A lysine on a loop of the target, thiamine diphosphokinase from the Terrabacteria group, stood out at this site: the starting design, a helical minibinder of 65 residues, met it with both acidic side chains and backbone.

Target sequence: MFDKIKIVIGPNDYHFHRLYFEEVNEFIIGVDSGLEYLLDFHKDIDLAVGDFDSINPDTYNKIKGKCKKIIHLEKRKNKTDLAYALEYVYENYDYKQIEVYGGISGRIDHFIANLNLMKKYRFSLKDDYHYMFILNKGKHHIDNFKKYISFFAIEDVYDLQLKGFKYSLDNYYLSTSDSLSVSNEGSGDLSFSKGKLLVIMSEDQRVGDKQ

Starting binder: MSFLDRFDEDDYAQAREIARVHLRRHGGEGIEALAARLRNYFDYDDASEEDYKALAREVLREVKQ

Predicted structure:
């Protein structure tokens, strides 16, 4: 059983070297151009996923030399490459957590697809400026390590309570169309009795970054 | 109120589906692995590893029969 499964996806629109540090009992997956990050900064890759049709032959040879297993995806498919990787992990490995690097910036339609995957496979999604995940009903303590924290109902949220954050809420109904809980700050406790809550920690883009 | 009392019928349906995936790979063994997957899906801050093992044993028993 792995403590963390780490999935690195493209495109190369984030600074992987600022986000990644080696941990005990991790399993490393590279997807498509995300493999280029792993080749530059990690000595071994546990799983590579992609179609590899347009890959540079020298890069593919490096993948073969660094990777324990390679999955070649079909050119025509009804799922994103991340969706295939998550499904494979869900069916074949035991794990405590899944972390996904990338998939936030760039094409907004890809981000929406990734948000939908978070509902089923329960992973955190992160890049230079964002860390996000979905919570089920119950009580949660949130250690925010970014400047802002925002809360969105993915399914209508009932009895939302926020304590310790800059702005409090008590027994609030947060609908899927509500935008009230954007740009809160600090750390705190939250609870709700029904629904699914998307939590996004964020910070302002730094001057000079490519995002 | 016990940890298991927090789970409604929709929660148990999801927990049983997770247990069915687990059963295909582990044949009813590996309670710690099932508990970890249940914790990943149903993340309660105030729940212990033993709480998730109890949920795992309950849903595994249900899906076996």
């Amino acid at each position: 059983m792995f403590d963390k499964i780490k999935i690195v996806i493209g495109p190369n629109d984030y600074h992987f070297h600022r986000l990644y540090f080696e941990e005990v009992n991790e399993f490393i997956i590279g997807v498509d151009s995300g493999l280029e990050y792993l080749l530059d900064f990690h000595k071994d890759i546990d799983l590579a996923v992609g179609d590899f049709d347009s890959i540079n032959p020298d890069t593919y040879n490096k993948i073969k030399g660094k990777c324990k297993k390679i999955i070649h995806l079909e050119k025509r498919k009804n799922k994103t490459d991340l969706a295939y990787a998550l499904e494979y992990v869900y069916e074949n490995y035991d794990y405590k957590q899944i972390e996904v690097y990338g998939g936030i910036s760039g094409r907004i339609d890809h981000f929406i697809a990734n948000l939908n995957l978070m509902k089923k496979y329960r992973f955190s999604l992160k890049d230079d400026y964002h860390y996000m995940f979905i919570l089920n009903k119950g009580k949660h303590h949130i250690d925010n390590f970014k400047k802002y924290i925002s809360f969105f109902a993915i399914e209508d949220v009932y009895d939302l309570q926020l304590k310790g954050f800059k702005y409090s809420l008590d027994n609030y109904y947060l609908s899927t169309s509500d935008s009230l809980s954007v740009s809160n700050e600090g750390s705190g406790d939250l609870s709700f009795s029904k629904g699914k809550l998307l939590v996004i920690m964020s910070e302002d883009q730094r001057v000079g970054d490519k995002q | 109120m016990s940890f298991l009392d927090r789970f409604d019928e929709d929660d148990y349906a999801q927990a049983r589906e997770i247990a069915r995936v687990h059963l295909r790979r582990h044949g009813g063994e590996g309670i710690e692995a099932l508990a970890a997957r249940l914790r990943n899906y149903f993340d309660y801050d105030d729940a212990s590893e033993e709480d998730y093992k109890a949920l795992a044993r309950e849903v595994l028993r249900e899906v076996k029969q």

That lysine was K137. Binder loops lay along the target's K137 to H141, while the binder's first two helices covered the target's Y90 to K96 and reached its R122. All structures and effects described here were computed, not measured, and real binding may differ. Each mutant was made from and compared with the reference, meaning the best design so far, initially the starting binder.

## Mutant 1: N40F

Binder N40, in helix 2, rested against target K96 and hydrogen-bonded to its backbone. Carrying N40F, the binder was predicted to attach far less firmly. No reliable pose emerged, but a phenyl ring may have been too bulky for a spot beside the target's backbone.

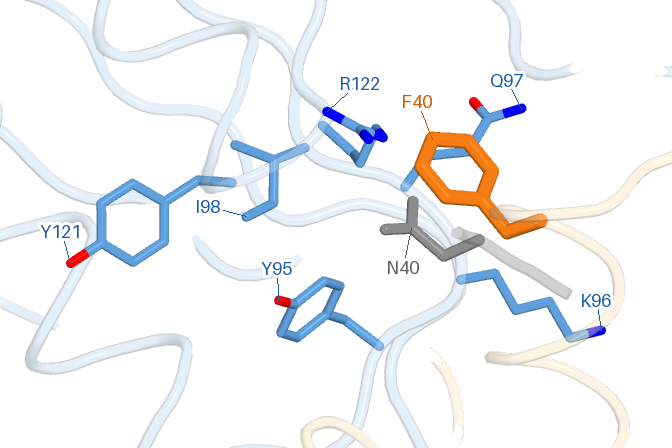
N40F beside target K96, Q97 and R122, with the old side chain gray, the new one orange and target residues blue. In every panel, a dashed line is a polar contact in that particular model; the text goes by what most predictions agree on, which may be fewer bonds.

## Mutant 2: N40E

Glutamate replaced the same asparagine next to target K96. The predicted effect of N40E was much weaker binding, and the complex again could not be placed with confidence. Since both an aromatic and an acid fared poorly, the position seemed to prefer something compact and neutral.

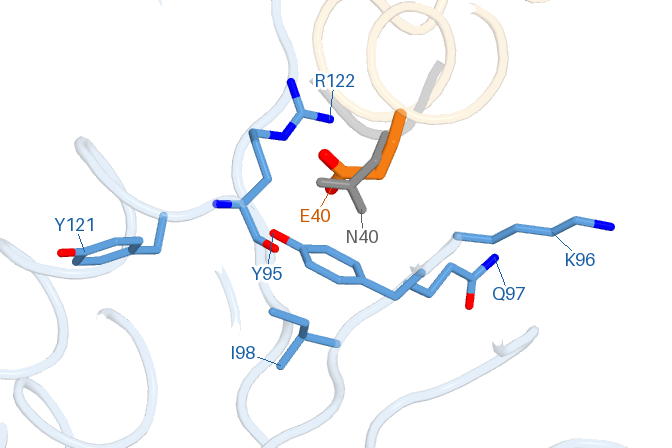
N40E near target K96, Q97 and R122.

## Mutant 3: A33G

A33G removed the methyl group with which the binder's helix 2 touched target D94. The short version: worse predicted binding. The pose was uncertain, though glycine could have cost both that small contact and some helix stability.

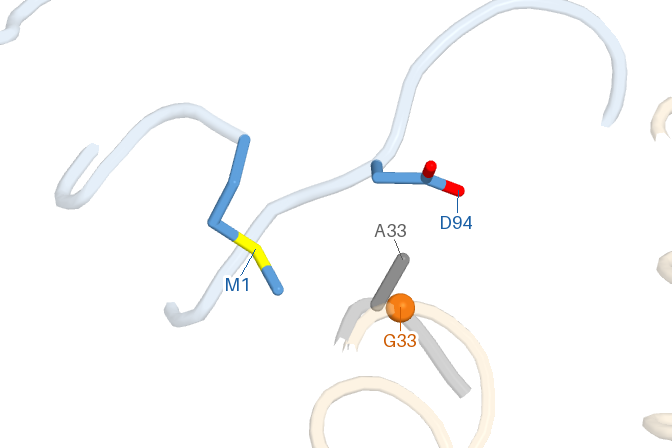
A33G with target M1 and D94.

## Mutant 4: R6D

R6D reversed the charge of a binder loop residue whose backbone hydrogen-bonded to target K137. It was flagged as roughly neutral for predicted affinity and was not kept. D6 made the same bond, which suggested why: a main-chain contact can survive a very different side chain.

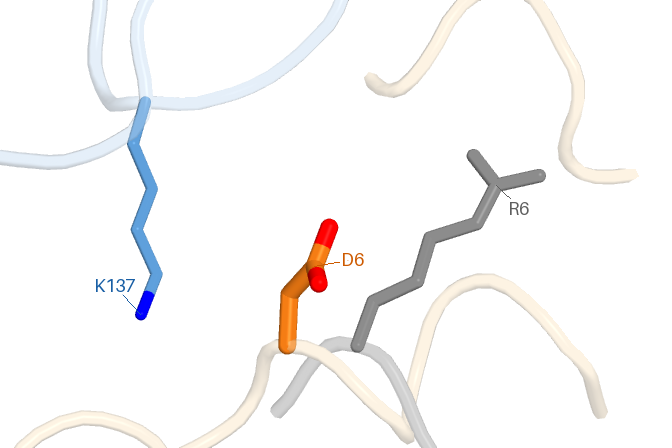
R6D next to target K137.

## Mutant 5: R25P+F42D

Binder R25, in helix 1, lay against target N92 and Y93, bonded to the N92 backbone and formed a salt bridge with D94. Binder F42 only grazed target N136. With R25P+F42D, the binder was expected to hold far less firmly, and no dependable pose was found. Proline removes the charge and tends to break helices, making it a plausible cause, although neither substitution was tested alone.

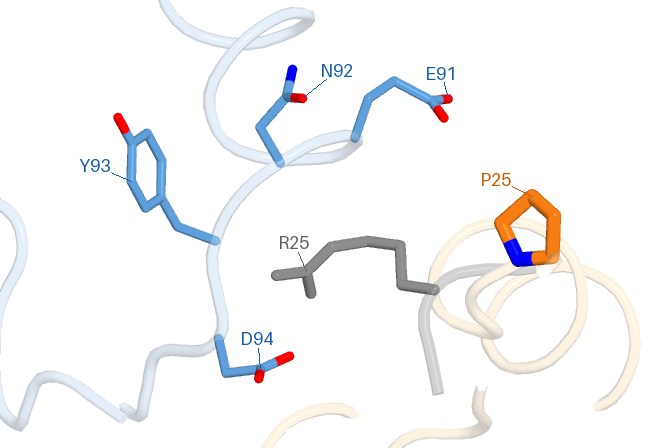
R25P laid onto the reference pose, near target N92, Y93 and D94.

## Mutant 6: D8H+R37W

Binder D8 paired with target K137, while binder R37 reached from helix 2 to bond with the backbone of target Y90 and Y93 and lean on Y95. The predicted effect of D8H+R37W was far weaker binding. The new contacts could not be trusted. A rigid indole may have fitted poorly where arginine had threaded in, but D8H could also have contributed.

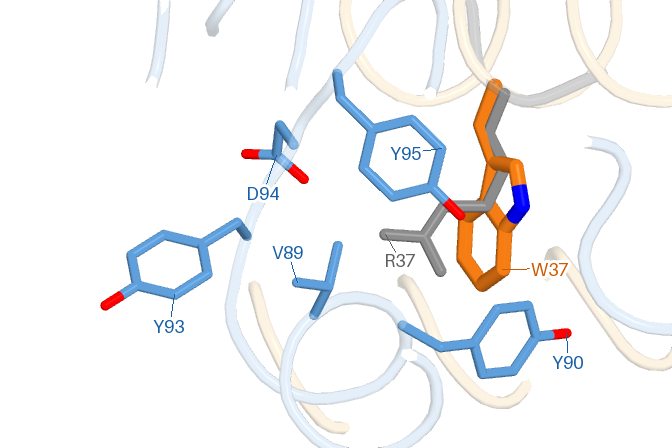
R37W laid onto the reference pose, near target Y90, Y93 and Y95.

## Mutant 7: R37Y+D43T

Tyrosine replaced the same arginine, and threonine replaced binder D43, a loop residue whose backbone bonded to target H140. In short, predicted binding was about the same, and the reference stayed. Y37 sat against target Y90 and Y95 and hydrogen-bonded to the latter. T43 touched target H140 and made a backbone bond with K139, while binder D8 lost its salt bridge. Gains and losses may have cancelled.

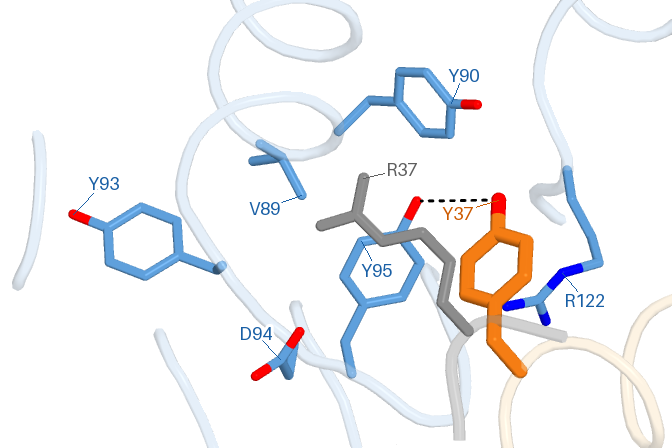
R37Y among target Y90, Y93 and Y95.

## Mutant 8: R37L

R37L alone removed the group that bonded to the backbone of target Y90 and Y93. It was flagged for a large predicted affinity loss and yielded no convincing pose. Leucine is shorter and its side chain cannot donate a hydrogen bond, so the position probably needed reach and a polar tip.

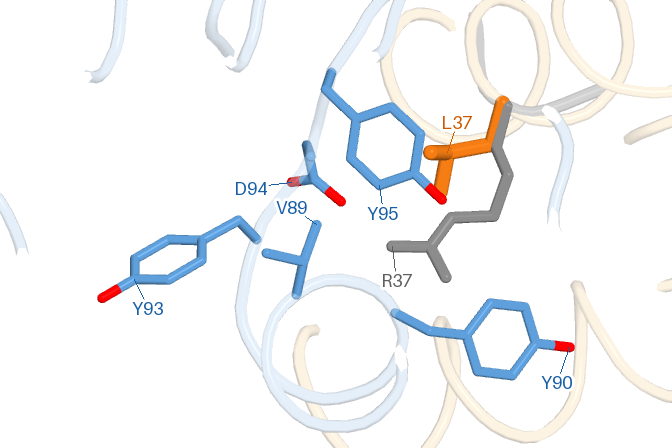
R37L facing target Y90, Y93 and Y95.

## Mutant 9: F42Q

Binder F42, in helix 2, had only brushed target N136. Carrying F42Q, the binder was predicted to attach about as firmly as before, so the substitution was dropped. Q42 settled against target K137. The aromatic ring had apparently added little that glutamine could not replace.

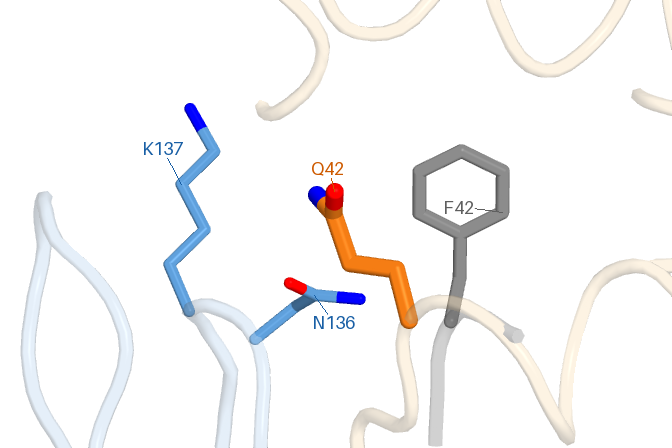
F42Q beside target N136 and K137.

## Mutant 10: R6Y+Y41K

Binder R6 held target K137 through its backbone. Binder Y41, in helix 2, lay against target R122 and hydrogen-bonded to it, with a backbone bond to N136 as well. The expected effect of R6Y+Y41K was weaker binding, with the pose unresolved. Lysine may have been repelled by the target's K119, K120 and R122, though its effect was not separated from that of R6Y.

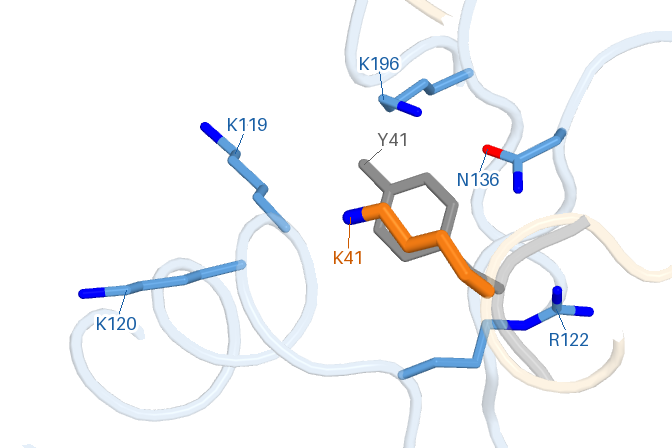
Y41K near target K119, K120 and R122.

## Mutant 11: R24Y+A33Y+Y44E

Binder R24 formed a salt bridge with target E91, binder A33 touched target D94, and binder Y44 covered target K137 and G138. The short version for R24Y+A33Y+Y44E: much worse predicted binding. Without a credible pose, contacts could not explain the result. Crowding by tyrosine at position 33 was one possibility.

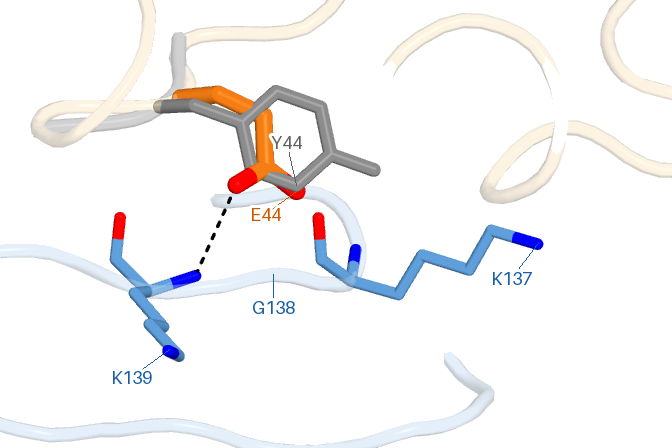
Y44E along target K137, G138 and K139.

## Mutant 12: R24K+R37K

Two binder arginines became lysines: R24, paired with target E91, and R37, bonded to the backbone of target Y90 and Y93. R24K+R37K was flagged for a predicted affinity gain and became the reference.

K37 kept both backbone bonds and the contact with target Y95, consistent with a need for a long hydrogen-bond donor. K24 made no lasting contact, and binder N40 lost its bond to target K96. These contacts did not explain the gain, but suggested that neither lost interaction was essential.

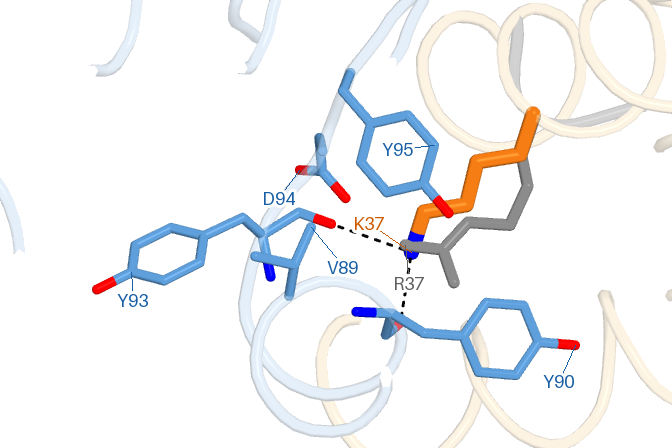
R37K with target Y90, Y93 and Y95.

## Mutant 13: D43S

D43S removed a charge from the binder loop residue whose backbone bonded to target H140. Carrying it, the binder was expected to attach more firmly, and this mutant became the reference. S43 kept the bond, while binder Y41 and Y44 gained hydrogen bonds to the backbone of target K119 and K137, respectively. A small, neutral residue may have let its neighbours settle better.

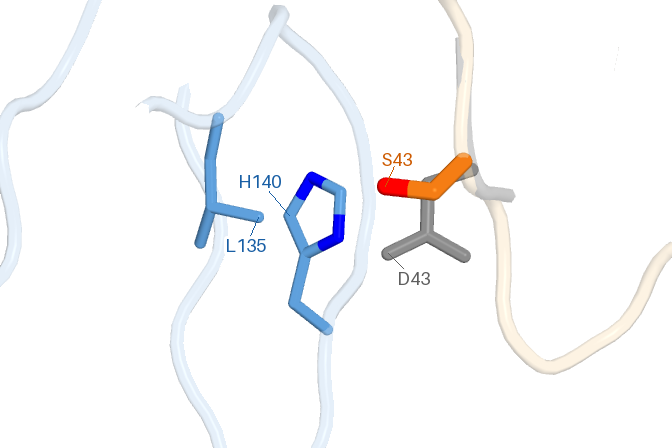
D43S near target L135 and H140.

## Mutant 14: Y44Q

Binder Y44 now lay over target K137 and G138 and bonded to the K137 backbone. The computed effect of Y44Q was stronger binding, and it was carried forward.

Q44 touched only target G138, and binder Y41 lost its bond to target K119. However, binder D45 gained packing and a backbone bond with target K139, and binder D46 formed a salt bridge to that lysine. Removing the ring perhaps let the rest of the loop lie closer to the target strand.

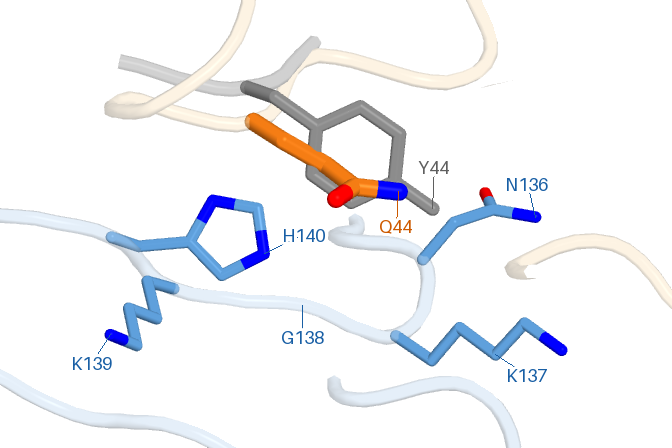
Y44Q beside target K137, G138 and K139.

## Mutant 15: R25Y

In this reference, binder R25 lay against target N92 and Y93, bonded to both backbones and paired with D94. In brief, R25Y made predicted binding far worse. Y25 touched only target E91, and more distant bonds to target R122 and H140 disappeared. Together with the earlier proline mutant, this suggested that arginine's charge and multiple donors anchored helix 1.

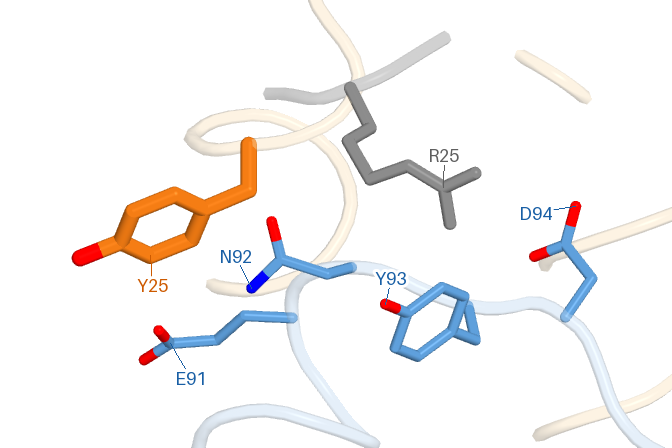
R25Y with target E91, N92, Y93 and D94.

## Mutant 16: R6W+A33I

Tryptophan replaced binder R6, whose backbone met target K137, and isoleucine replaced binder A33, next to target D94. The pair was flagged for an expected affinity loss.

W6 kept the backbone bond and added contacts with target G138, K139 and S193, while I33 still touched target D94. Binder K37 gained a salt bridge to that aspartate but lost its bond to target Y90, and binder V21 and A36 lost some packing. Isoleucine may have nudged helix 2 outward, although neither substitution was isolated.

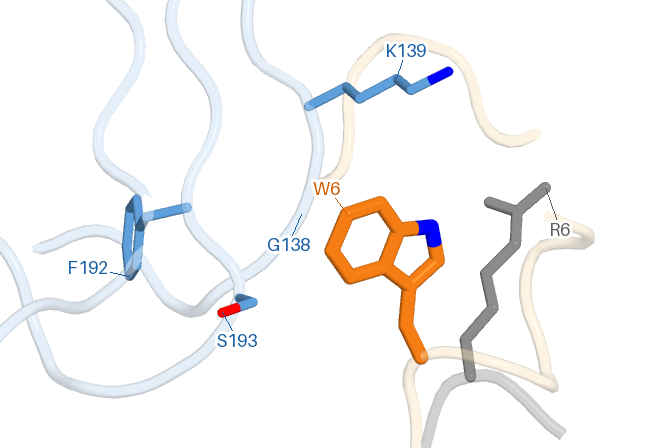
R6W near target G138, K139 and S193.

## Mutant 17: I18E+Y41P

Binder I18, in helix 1, rested on target Y90, and binder Y41 engaged target R122 and N136. Carrying I18E+Y41P, the binder was predicted to attach much less firmly.

The binder shifted on the target. E18 touched and hydrogen-bonded to target Y90, P41 met target Q97 and R122, and the backbone of binder residues 37 to 39 bonded to that arginine. Packing against target E91 and K96 was lost. Proline may have distorted helix 2, and the added hydrogen bonds evidently did not compensate.

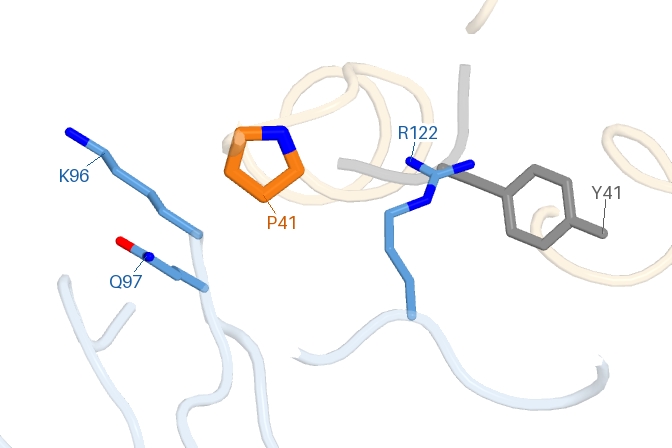
Y41P with the old binder laid onto the new pose, near target K96, Q97 and R122.

## Mutant 18: Y41W+D45S+K64M

Binder Y41 bonded to target R122 and touched N136, binder D45 ran along target K139 to H141, and binder K64, in helix 3, had no stable contact. The predicted effect of Y41W+D45S+K64M was stronger binding, and all three were kept.

W41 spread across target K120, Y121 and R122. S45 kept the backbone pairing with target K139 and added a side-chain bond to that backbone, while M64 stayed out of the interface. Binder Q44 gained a bond to the backbone of target K137, and binder D46 lost its salt bridge. An indole can pack well against the long stems of basic residues, but the credit could not be assigned to one substitution.

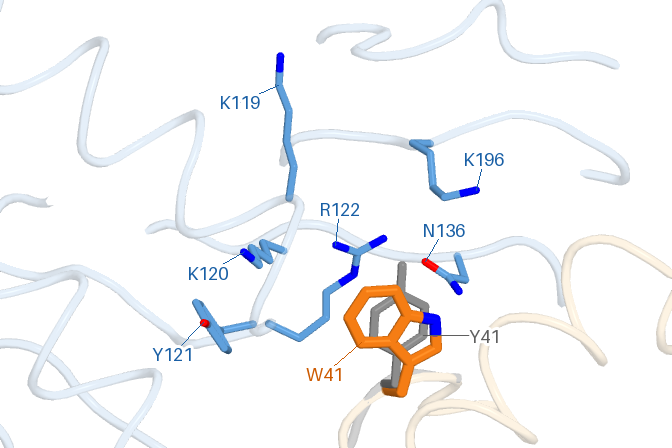
Y41W against target K120, Y121 and R122.

## The resulting binder

Mutant 18 was the best design overall, carrying R24K+R37K+Y41W+D43S+Y44Q+D45S+K64M. It had a confidently modelled interface and was predicted to bind far better than the start.

Final sequence: MSFLDRFDEDDYAQAREIARVHLKRHGGEGIEALAAKLRNWFSQSDASEEDYKALAREVLREVMQ

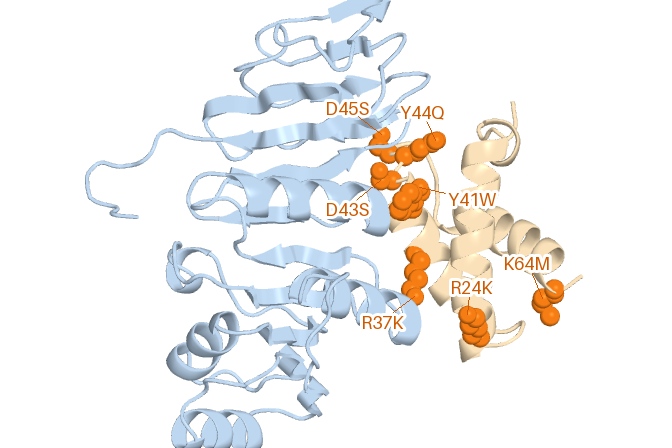
The final complex, with the target pale blue, the binder pale orange and side chains that differ from the start as orange spheres.

Against the target's Y90 to Y95, the predictions favored long hydrogen-bond donors that could reach the backbone: arginine at binder position 25 and lysine at 37, where arginine and, in one pair, tyrosine also served. Nearby, they favored keeping the binder's compact A33 and N40, with a large aromatic at 41 facing target R122. Along the target's K137 to H141, they preferred neutral polar residues at binder positions 43 to 45, with bonding largely to or through backbone, while binder D8 and D11 remained paired with target K137.

The predictions disfavored tyrosine at binder position 25, glycine at 33, leucine at 37, and phenylalanine or glutamate at 40. Less certainly, since these appeared only in combinations, they also argued against proline in the contact helices, bulk at 33, tryptophan at 37 and a positive charge at 41.